Scientist: How does a small helical binder cover an exposed aromatic ring while satisfying the charged and polar groups around it? That is the problem at this site on a cyanobacterial ArsR family transcriptional regulator.

The target sequence is: MLQGSSNLVCDRPDGMIQLGFHALAEPLRLEVIQILHNEEVCVCDLCARLNLSPSKLSFHLRALRQANLVLSRQDGRWVYYRLNRPQFKVLMDYLEQFSAGDTVIGRVCL

The starting binder, of 82 residues, is: QLEYLFFDMISVLQVEESEEERREMKQDLADIFKEDGPSKSEIRRHYREAKAAAIAAAGGSSSSAAAIAEADEMIQEILKLL

Computed backbone of the complex, before any changes:
Amino acid sequence: MLQGSSNLVCDRPDGMIQLGFHALAEPLRLEVIQILHNEEVCVCDLCARLNLSPSKLSFHLRALRQANLVLSRQDGRWVYYRLNRPQFKVLMDYLEQFSAGDTVIGRVCL
Amino acid sequence: QLEYLFFDMISVLQVEESEEERREMKQDLADIFKEDGPSKSEIRRHYREAKAAAIAAAGGSSSSAAAIAEADEMIQEILKLL
């Protein structure tokens, strides 16, 4: 018998799944994601657009990076961030298993 | 709010293995607290609440216990920086 077959989801999500949803639960991090939607943006521009101090932005970018939702690239003195779209698909696929299919009718016939 | 920062900190520590990343997070948090100006007593109170909630959510996991122990140490170090 396969534990974790395609029809069975572990009672606890994988730690990277949990970390991903935790990272997305912060409004400022959702704003970061919206800014990065179709563009690679340097840290200086992110600070300016979000009106955040460097330390606040760095803290939030760390949370996104540790959840594997963003990728960084250094080009000289500039650090650029972009979305890691494959990881967004991982989270999306996790949620999709719960949005599809039908609910079995409850058996409580008292 | 402070509870969210502490939940974020504990969550990152569950997976973070780099000492450099931990040191940088500690410095970021210290700078944030200097900017926003919470008292040390407010920091301790909110951390205690977040820690209790994290313990309750973890259900006794050993990896969560290690992350919480590191968070305890990190908070003490941050308070020394303030």
């Amino acid at each position: 018998m396969l534990q974790g077959s395609s029809n069975l989801v572990c009672d606890r999500p994988d730690g990277m799944i949990q970390l991903g949803f935790h990272a997305l639960a912060e409004p400022l991090r959702l704003e970061v994601i919206q800014i990065l939607h179709n563009e690679e943006v340097c840290v200086c521009d992110l600070c300016a657009r979000l009106n955040l101090s460097p330390s606040k932005l760095s803290f939030h970018l760390r949370a996104l990076r540790q959840a594997n939702l963003v990728l960084s690239r250094q080009d000289g003195r500039w650090v650029y961030y972009r979305l890691n779209r494959p990881q967004f698909k991982v989270l999306m696929d996790y949620l999709e298993q719960f949005s599809a299919g039908d609910t079995v009718i409850g058996r409580v016939c008292l | 709010q402070l509870e969210y920062l502490f939940f974020d900190m504990i969550s990152v520590l569950q997976v973070e293995e780099s000492e450099e990343e931990r040191r940088e997070m500690k410095q970021d948090l210290a700078d944030i607290f200097k900017e926003d100006g919470p008292s040390k007593s407010e920091i301790r109170r909110h951390y205690r609440e977040a820690k209790a909630a994290a313990i309750a959510a973890a259900g006794g996991s050993s990896s969560s216990a290690a992350a919480i122990a590191e968070a305890d140490e990190m908070i003490q170090e941050i308070l020394k920086l303030l």

Colleague: Every structure and outcome here is a prediction, with no binding measurements behind it. The binder's first two helices lie across the target's Phe59. Nearby, the target offers His22, acidic Glu26, several serines, and basic Arg29, Lys56, Arg62 and Arg65. Each trial is compared with the parent sequence, the best design up to that point.

Scientist: What does Asp8→Glu do in the binder's first helix?

Colleague: The modelled interface deteriorates, so Asp stays. Both acids hydrogen-bond to the target's His22, pair with its Arg29 and touch its Phe59. Glu avoids the like charge of target Glu26 and packs against His22, while binder Ser11 loses that contact. These mixed changes give no clear explanation.

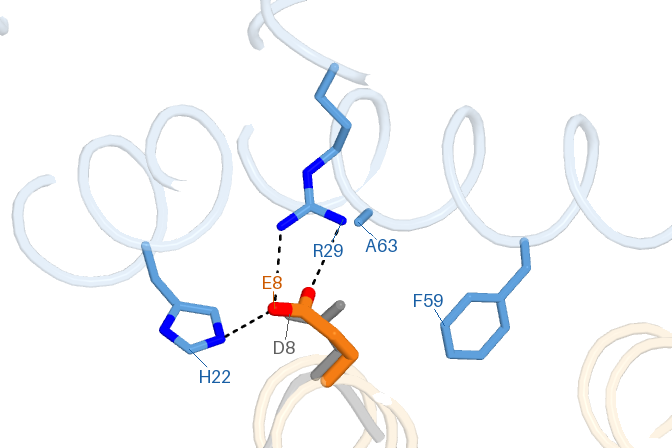
Asp8→Glu near His22, Arg29 and Phe59, with the old side chain gray, the new one orange and target residues blue. Dashes in these pictures mark polar contacts in a single prediction; the discussion ignores those that don't recur across predictions.

Scientist: And Met25→Leu, in the second helix?

Colleague: The modelled interface improves, and Leu25 enters the parent sequence. Like Met, it rests against the target's Phe59 and Arg62. Binder Val15 and Asp28 also gain contacts with target Gln66 and Ser55, respectively. The shorter, less flexible leucine may let the helices settle more snugly.

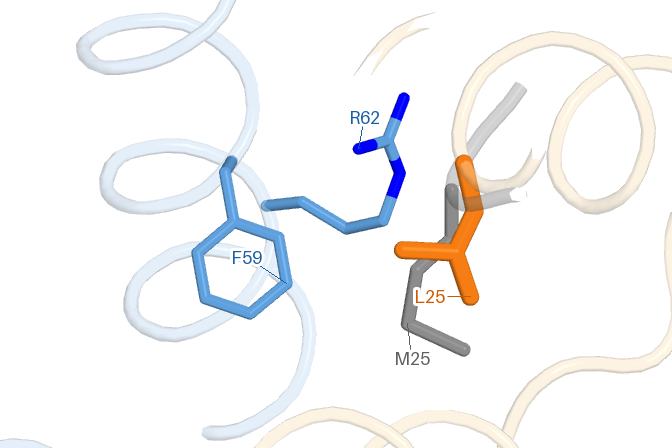
Met25→Leu beside the target's Phe59 and Arg62.

Scientist: What about Leu5→Met with Val15→Asn, both in the first helix?

Colleague: Together they improve the modelled interface, and both are carried forward. Met5 retains leucine's contact with target Phe59. Val15 lay against target Gln66, whereas Asn only grazes it and Leu19. A polar residue may suit that edge, but neither substitution can be credited alone.

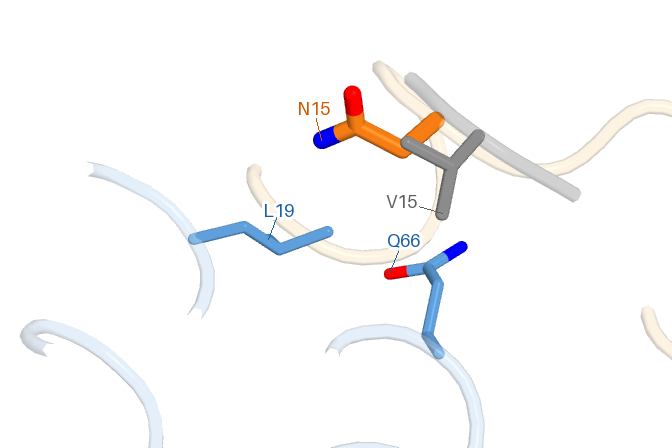
Val15→Asn near the target's Leu19 and Gln66.

Scientist: Suppose the second helix takes Leu25→Phe and Glu35→Phe.

Colleague: The modelled interface deteriorates sharply, and the pair is dropped. No reliable binding arrangement emerges. Leu25 fitted against target Phe59 and Arg62, and Glu35 hydrogen-bonded to target Ser53. Phenylalanine could crowd the first spot and cannot make that bond at the second.

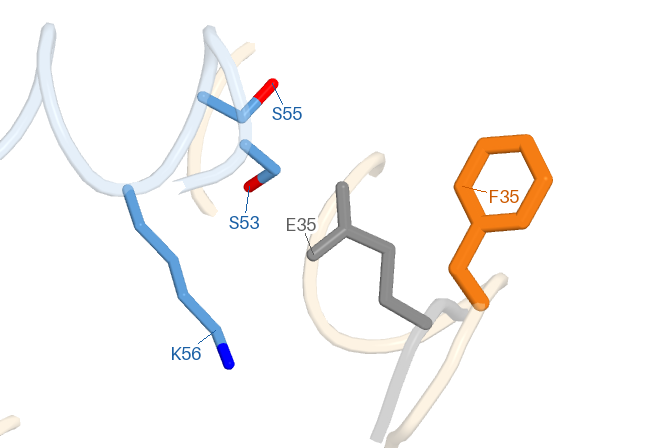
Glu35→Phe near the target's Ser53, Ser55 and Lys56, with the variant laid onto the earlier design's pose.

Scientist: How do Tyr4→Val and Leu29→Ser fare?

Colleague: There is a large deterioration in the modelled interface, so neither is kept. In the first helix, Tyr4 leaned on target Glu26; in the second, Leu29 covered target Phe59. Both smaller replacements hardly reach their partners, and the binder shifts. Lost packing is a likely cause.

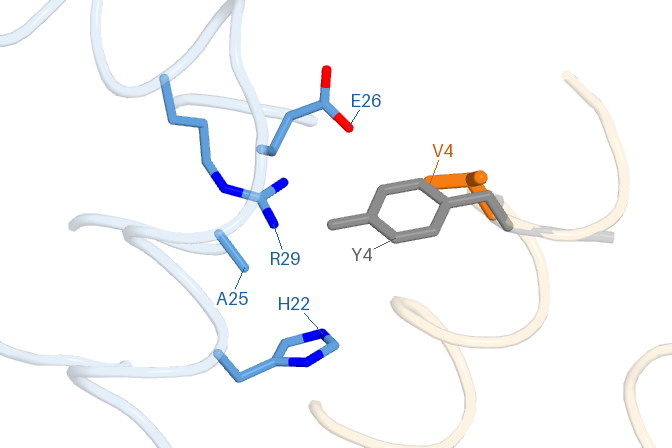
Tyr4→Val near the target's His22, Ala25, Glu26 and Arg29.

Scientist: What follows from Glu24→Gln with Leu25→Trp?

Colleague: The modelled interface deteriorates greatly, leaving the parent sequence in place. Gln24 trades a salt bridge to target Arg62 for a hydrogen bond and packing. Trp25 keeps leucine's partners and reaches target Ala63, but binder Val12 loses contact with Arg62. Lost charge, added bulk or both may be responsible.

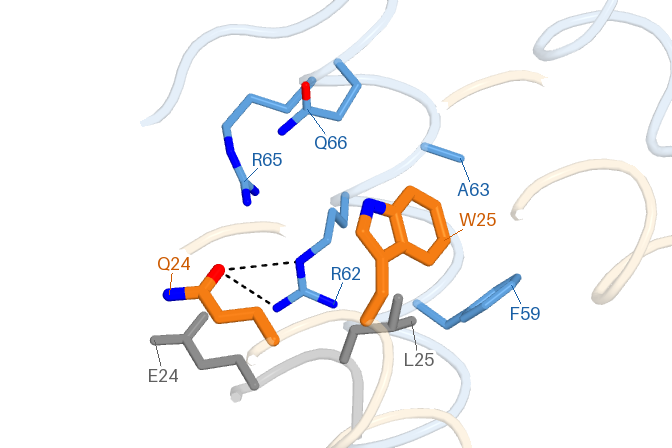
Leu25→Trp and Glu24→Gln beside the target's Phe59, Arg62, Ala63, Arg65 and Gln66.

Scientist: And Ile32→Lys, farther along the second helix?

Colleague: That makes the modelled interface deteriorate severely, and Ile stays. Isoleucine nestles among the target's Ser55, Lys56 and Phe59; with lysine, the binder's placement becomes uncertain. A positive charge probably sits poorly in a packed spot beside another lysine.

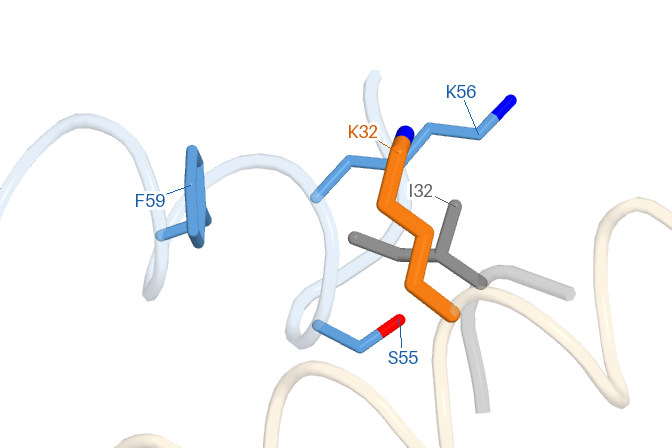
Ile32→Lys by the target's Ser55, Lys56 and Phe59.

Scientist: What happens with Leu29→Ile and Asp36→Arg?

Colleague: The modelled interface deteriorates markedly, and both are discarded. Ile29 still touches target Phe59, though binder Met5 loses that ring as Val12 gains it. Arg36 finds no stable partner where Asp paired with target Lys56. Charge reversal is a plausible cause, but the trial does not isolate it.

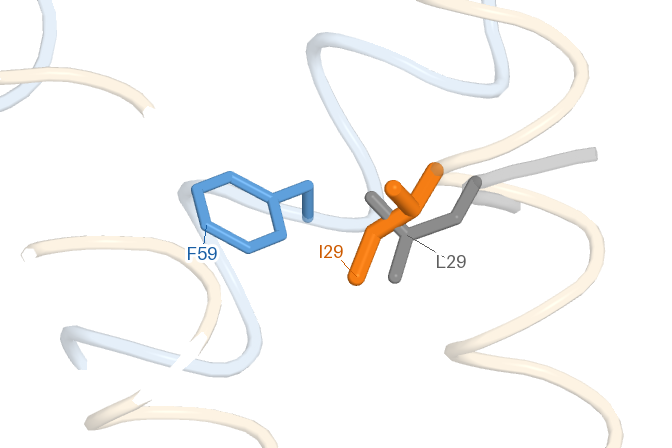
Leu29→Ile against the target's Phe59.

Scientist: How about Met5→Phe with Leu25→Tyr?

Colleague: Here the modelled interface deteriorates steeply, so Met and Leu remain. Both packed against target Phe59, with Leu25 also meeting Arg62, and the variant has no dependable docking position. Two rigid rings may be more than this space accommodates.

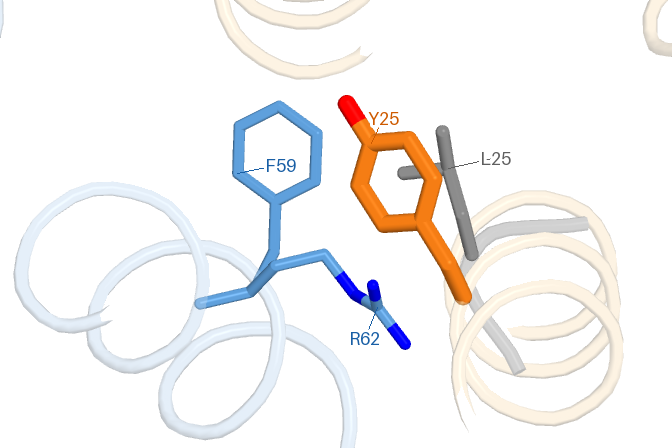
Leu25→Tyr near the target's Phe59 and Arg62.

Scientist: What does Glu35→Asp do?

Colleague: It causes the modelled interface to deteriorate, and Glu is retained. The hydrogen bond to Ser53, in a target loop, disappears, as does the salt bridge between binder Asp36 and target Lys56. The charge is unchanged, so the extra reach of glutamate seems to matter.

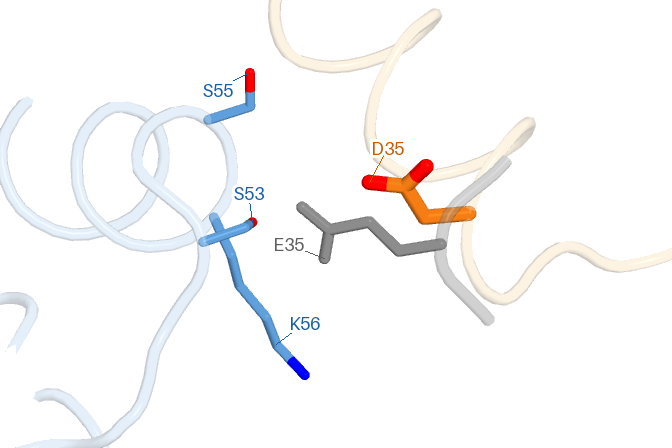
Glu35→Asp near the target's Ser53, Ser55 and Lys56.

Scientist: And Asp28→Asn together with Asp36→Gln?

Colleague: The modelled interface deteriorates heavily, and both acids stay. Asp28 touched the target's Ser55, hydrogen-bonded to its Ser58 and paired with its Arg62, while Asp36 paired with its Lys56. With the amides, no trustworthy arrangement is found. They can hydrogen-bond but cannot form salt bridges, which suggests at least one of these charges is important.

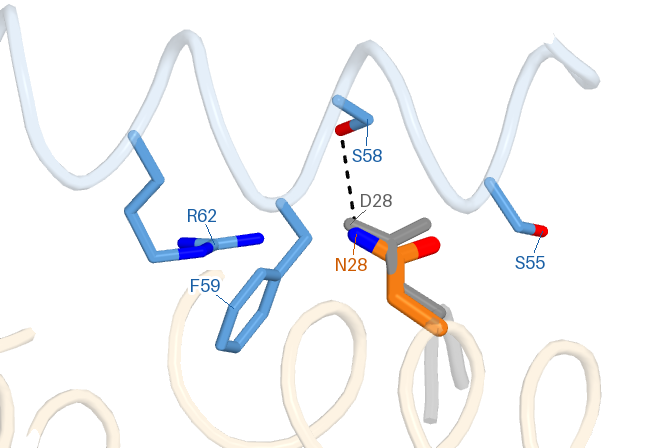
Asp28→Asn near the target's Ser55, Ser58, Phe59 and Arg62.

Scientist: What does Asp8→Glu do in the current parent sequence?

Colleague: This time the modelled interface is essentially unchanged, and Asp stays. Glu again preserves the contacts with target His22, Arg29 and Phe59, adding some packing on His22. The effect of its extra length appears to depend on the surrounding sequence.

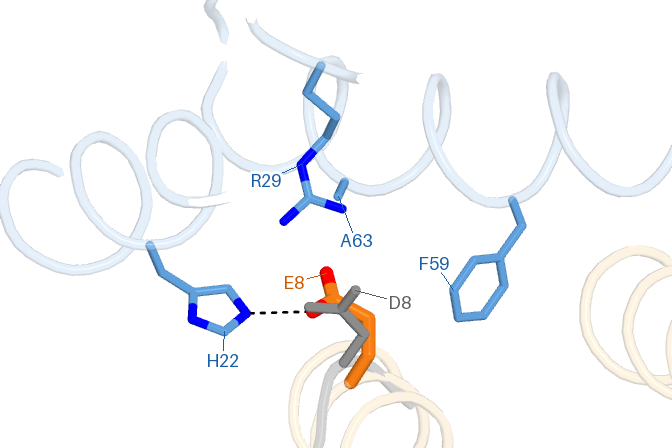
Asp8→Glu among the target's His22, Arg29, Phe59 and Ala63.

Scientist: And Asp8→Phe?

Colleague: A large deterioration of the modelled interface rules it out. The ring lies against target Ala63, giving up the hydrogen bond to His22, the salt bridge to Arg29 and the contact with Phe59. Since Glu keeps all three and costs much less, a carboxylate appears to suit this position.

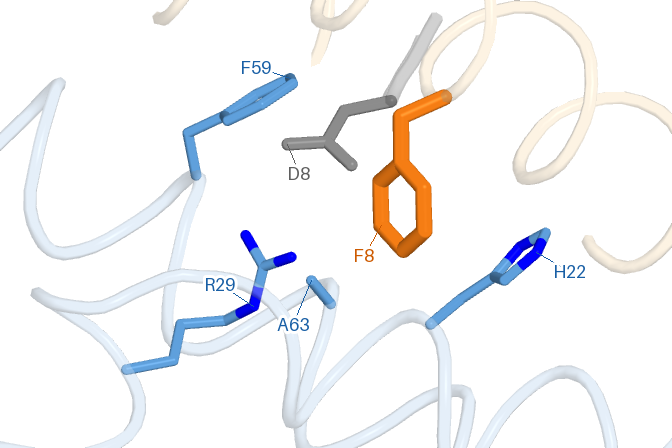
Asp8→Phe with the target's His22, Arg29, Phe59 and Ala63.

Scientist: What about Glu21→Val, early in the second helix?

Colleague: The modelled interface deteriorates substantially, so Glu remains. It forms salt bridges with both Arg62 and Arg65 of the target, whereas valine merely brushes Arg62. A short, uncharged side chain presumably leaves those arginines less well compensated.

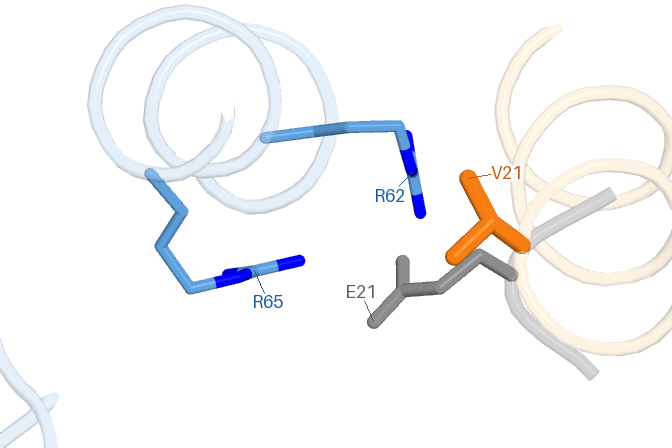
Glu21→Val near the target's Arg62 and Arg65.

Scientist: Suppose Glu16→Asp, in the loop between these helices, accompanies Leu25→Phe.

Colleague: The pair is set aside, as the modelled interface deteriorates sharply. Asp16 loses glutamate's faint contact with target Gln66, although binder Asn15 gains a hydrogen bond there. Phe25 meets target Phe59 and Arg62, just as Leu did. The contacts do not account for so large an effect.

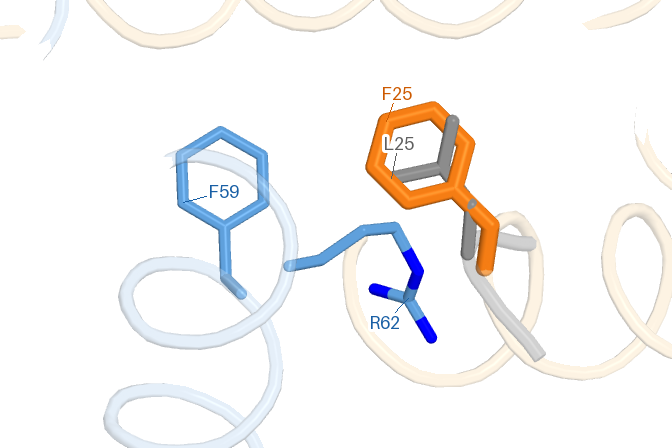
Leu25→Phe against the target's Phe59 and Arg62.

Scientist: And Leu25→Gly with Leu29→Met?

Colleague: Again the modelled interface deteriorates greatly, and both leucines stay. Met29 still touches target Phe59, but Gly25 scarcely meets Phe59 or Arg62. The binder moves, its Met5 and Asp8 leave Phe59, and its Glu24 loses the salt bridge to Arg62. Glycine may both leave a cavity and loosen the helix.

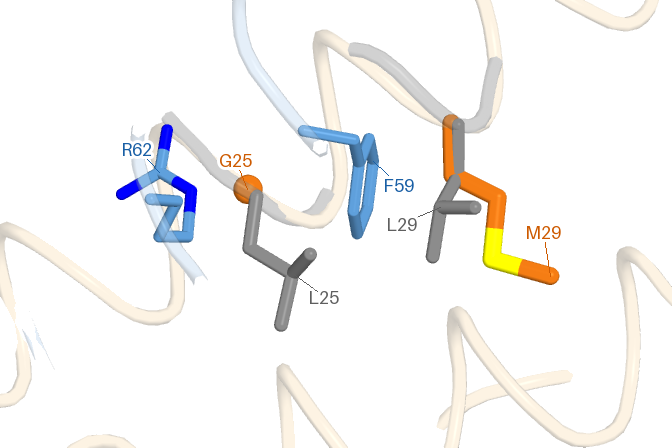
Leu25→Gly and Leu29→Met by the target's Phe59 and Arg62.

Scientist: What does Leu25→Tyr do alone?

Colleague: It is enough to make the modelled interface deteriorate severely, so Leu is kept. Tyrosine has the same target partners, Phe59 and Arg62, so the contacts offer no explanation. Still, every variant with a ring here has fared poorly, which suggests a space shaped for a medium aliphatic side chain.

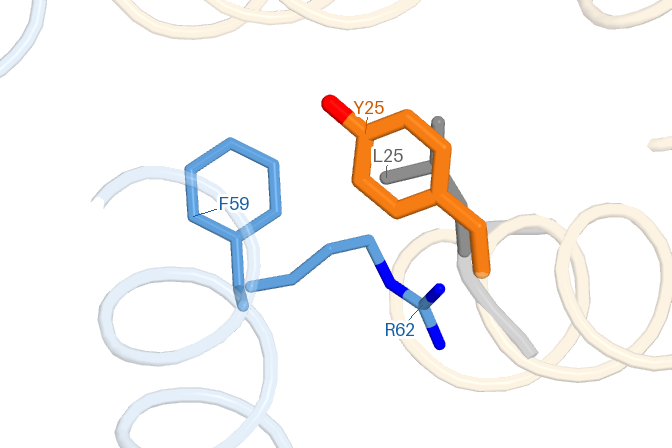
Leu25→Tyr beside the target's Phe59 and Arg62, with the old binder laid onto the new pose.

Scientist: How do Ser11→Val and Val12→Leu fare in the first helix?

Colleague: With these the modelled interface improves, and both join the parent sequence. Val11 lies against target His22, as Ser did. Leu12 keeps valine's contacts with target Arg62 and Gln66, extends to Phe59 and Ala63, and gains a backbone hydrogen bond with Gln66. Fuller packing may explain the gain, though the two substitutions are not tested separately.

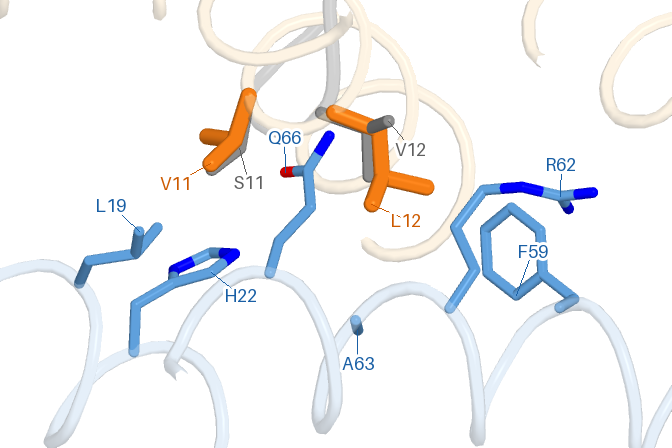
Val12→Leu and Ser11→Val among the target's Leu19, His22, Phe59, Arg62, Ala63 and Gln66.

Scientist: And Gln14→Lys with Glu73→Lys?

Colleague: The modelled interface holds about level, and neither is adopted. These positions, in the first and fourth helices, make no lasting target contact before or after, which fits the result. Binder Asp28 loses its packing on target Ser55 at little apparent cost.

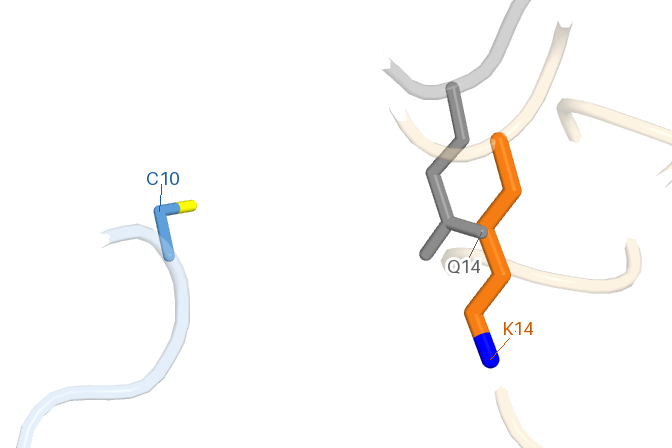
Gln14→Lys with the target's Cys10.

Scientist: Which design comes out best overall?

Colleague: The one combining Leu5→Met, Ser11→Val, Val12→Leu, Val15→Asn and Met25→Leu. Its modelled interface improves greatly over the start and is predicted with confidence.

Its sequence is: QLEYMFFDMIVLLQNEESEEERRELKQDLADIFKEDGPSKSEIRRHYREAKAAAIAAAGGSSSSAAAIAEADEMIQEILKLL

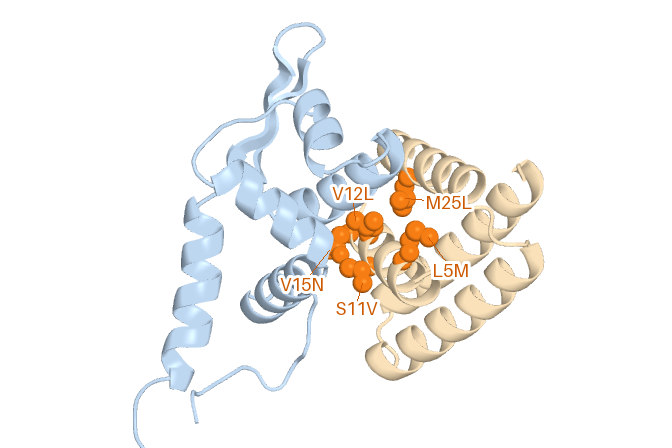
The whole final complex, with the target pale blue, the binder pale orange and side chains that differ from the start as orange spheres.

Scientist: So what does this target want from a binder?

Colleague: The predictions favor medium-sized, nonaromatic hydrophobic side chains around the target's Phe59, supplied by binder Met5, Leu12, Leu25, Leu29 and Ile32. Binder Phe7 and Val11 add packing against target His22.

Around that core they favor acids of suitable reach. Binder Asp8 serves target His22 and Arg29; Glu21, Glu24 and Asp28 surround target Arg62, with Glu21 also reaching Arg65; and Asp36 meets target Lys56. Binder Asp31 and Glu35 hydrogen-bond to target Ser55 and Ser53, respectively.

The predictions argue against rings at binder positions 8 and 25, lysine at 32, shortening Glu35 and removing the charge at 21. On the less direct evidence of paired substitutions, they also discourage shrinking the core leucines or neutralizing or reversing the acids that face the target's basic residues.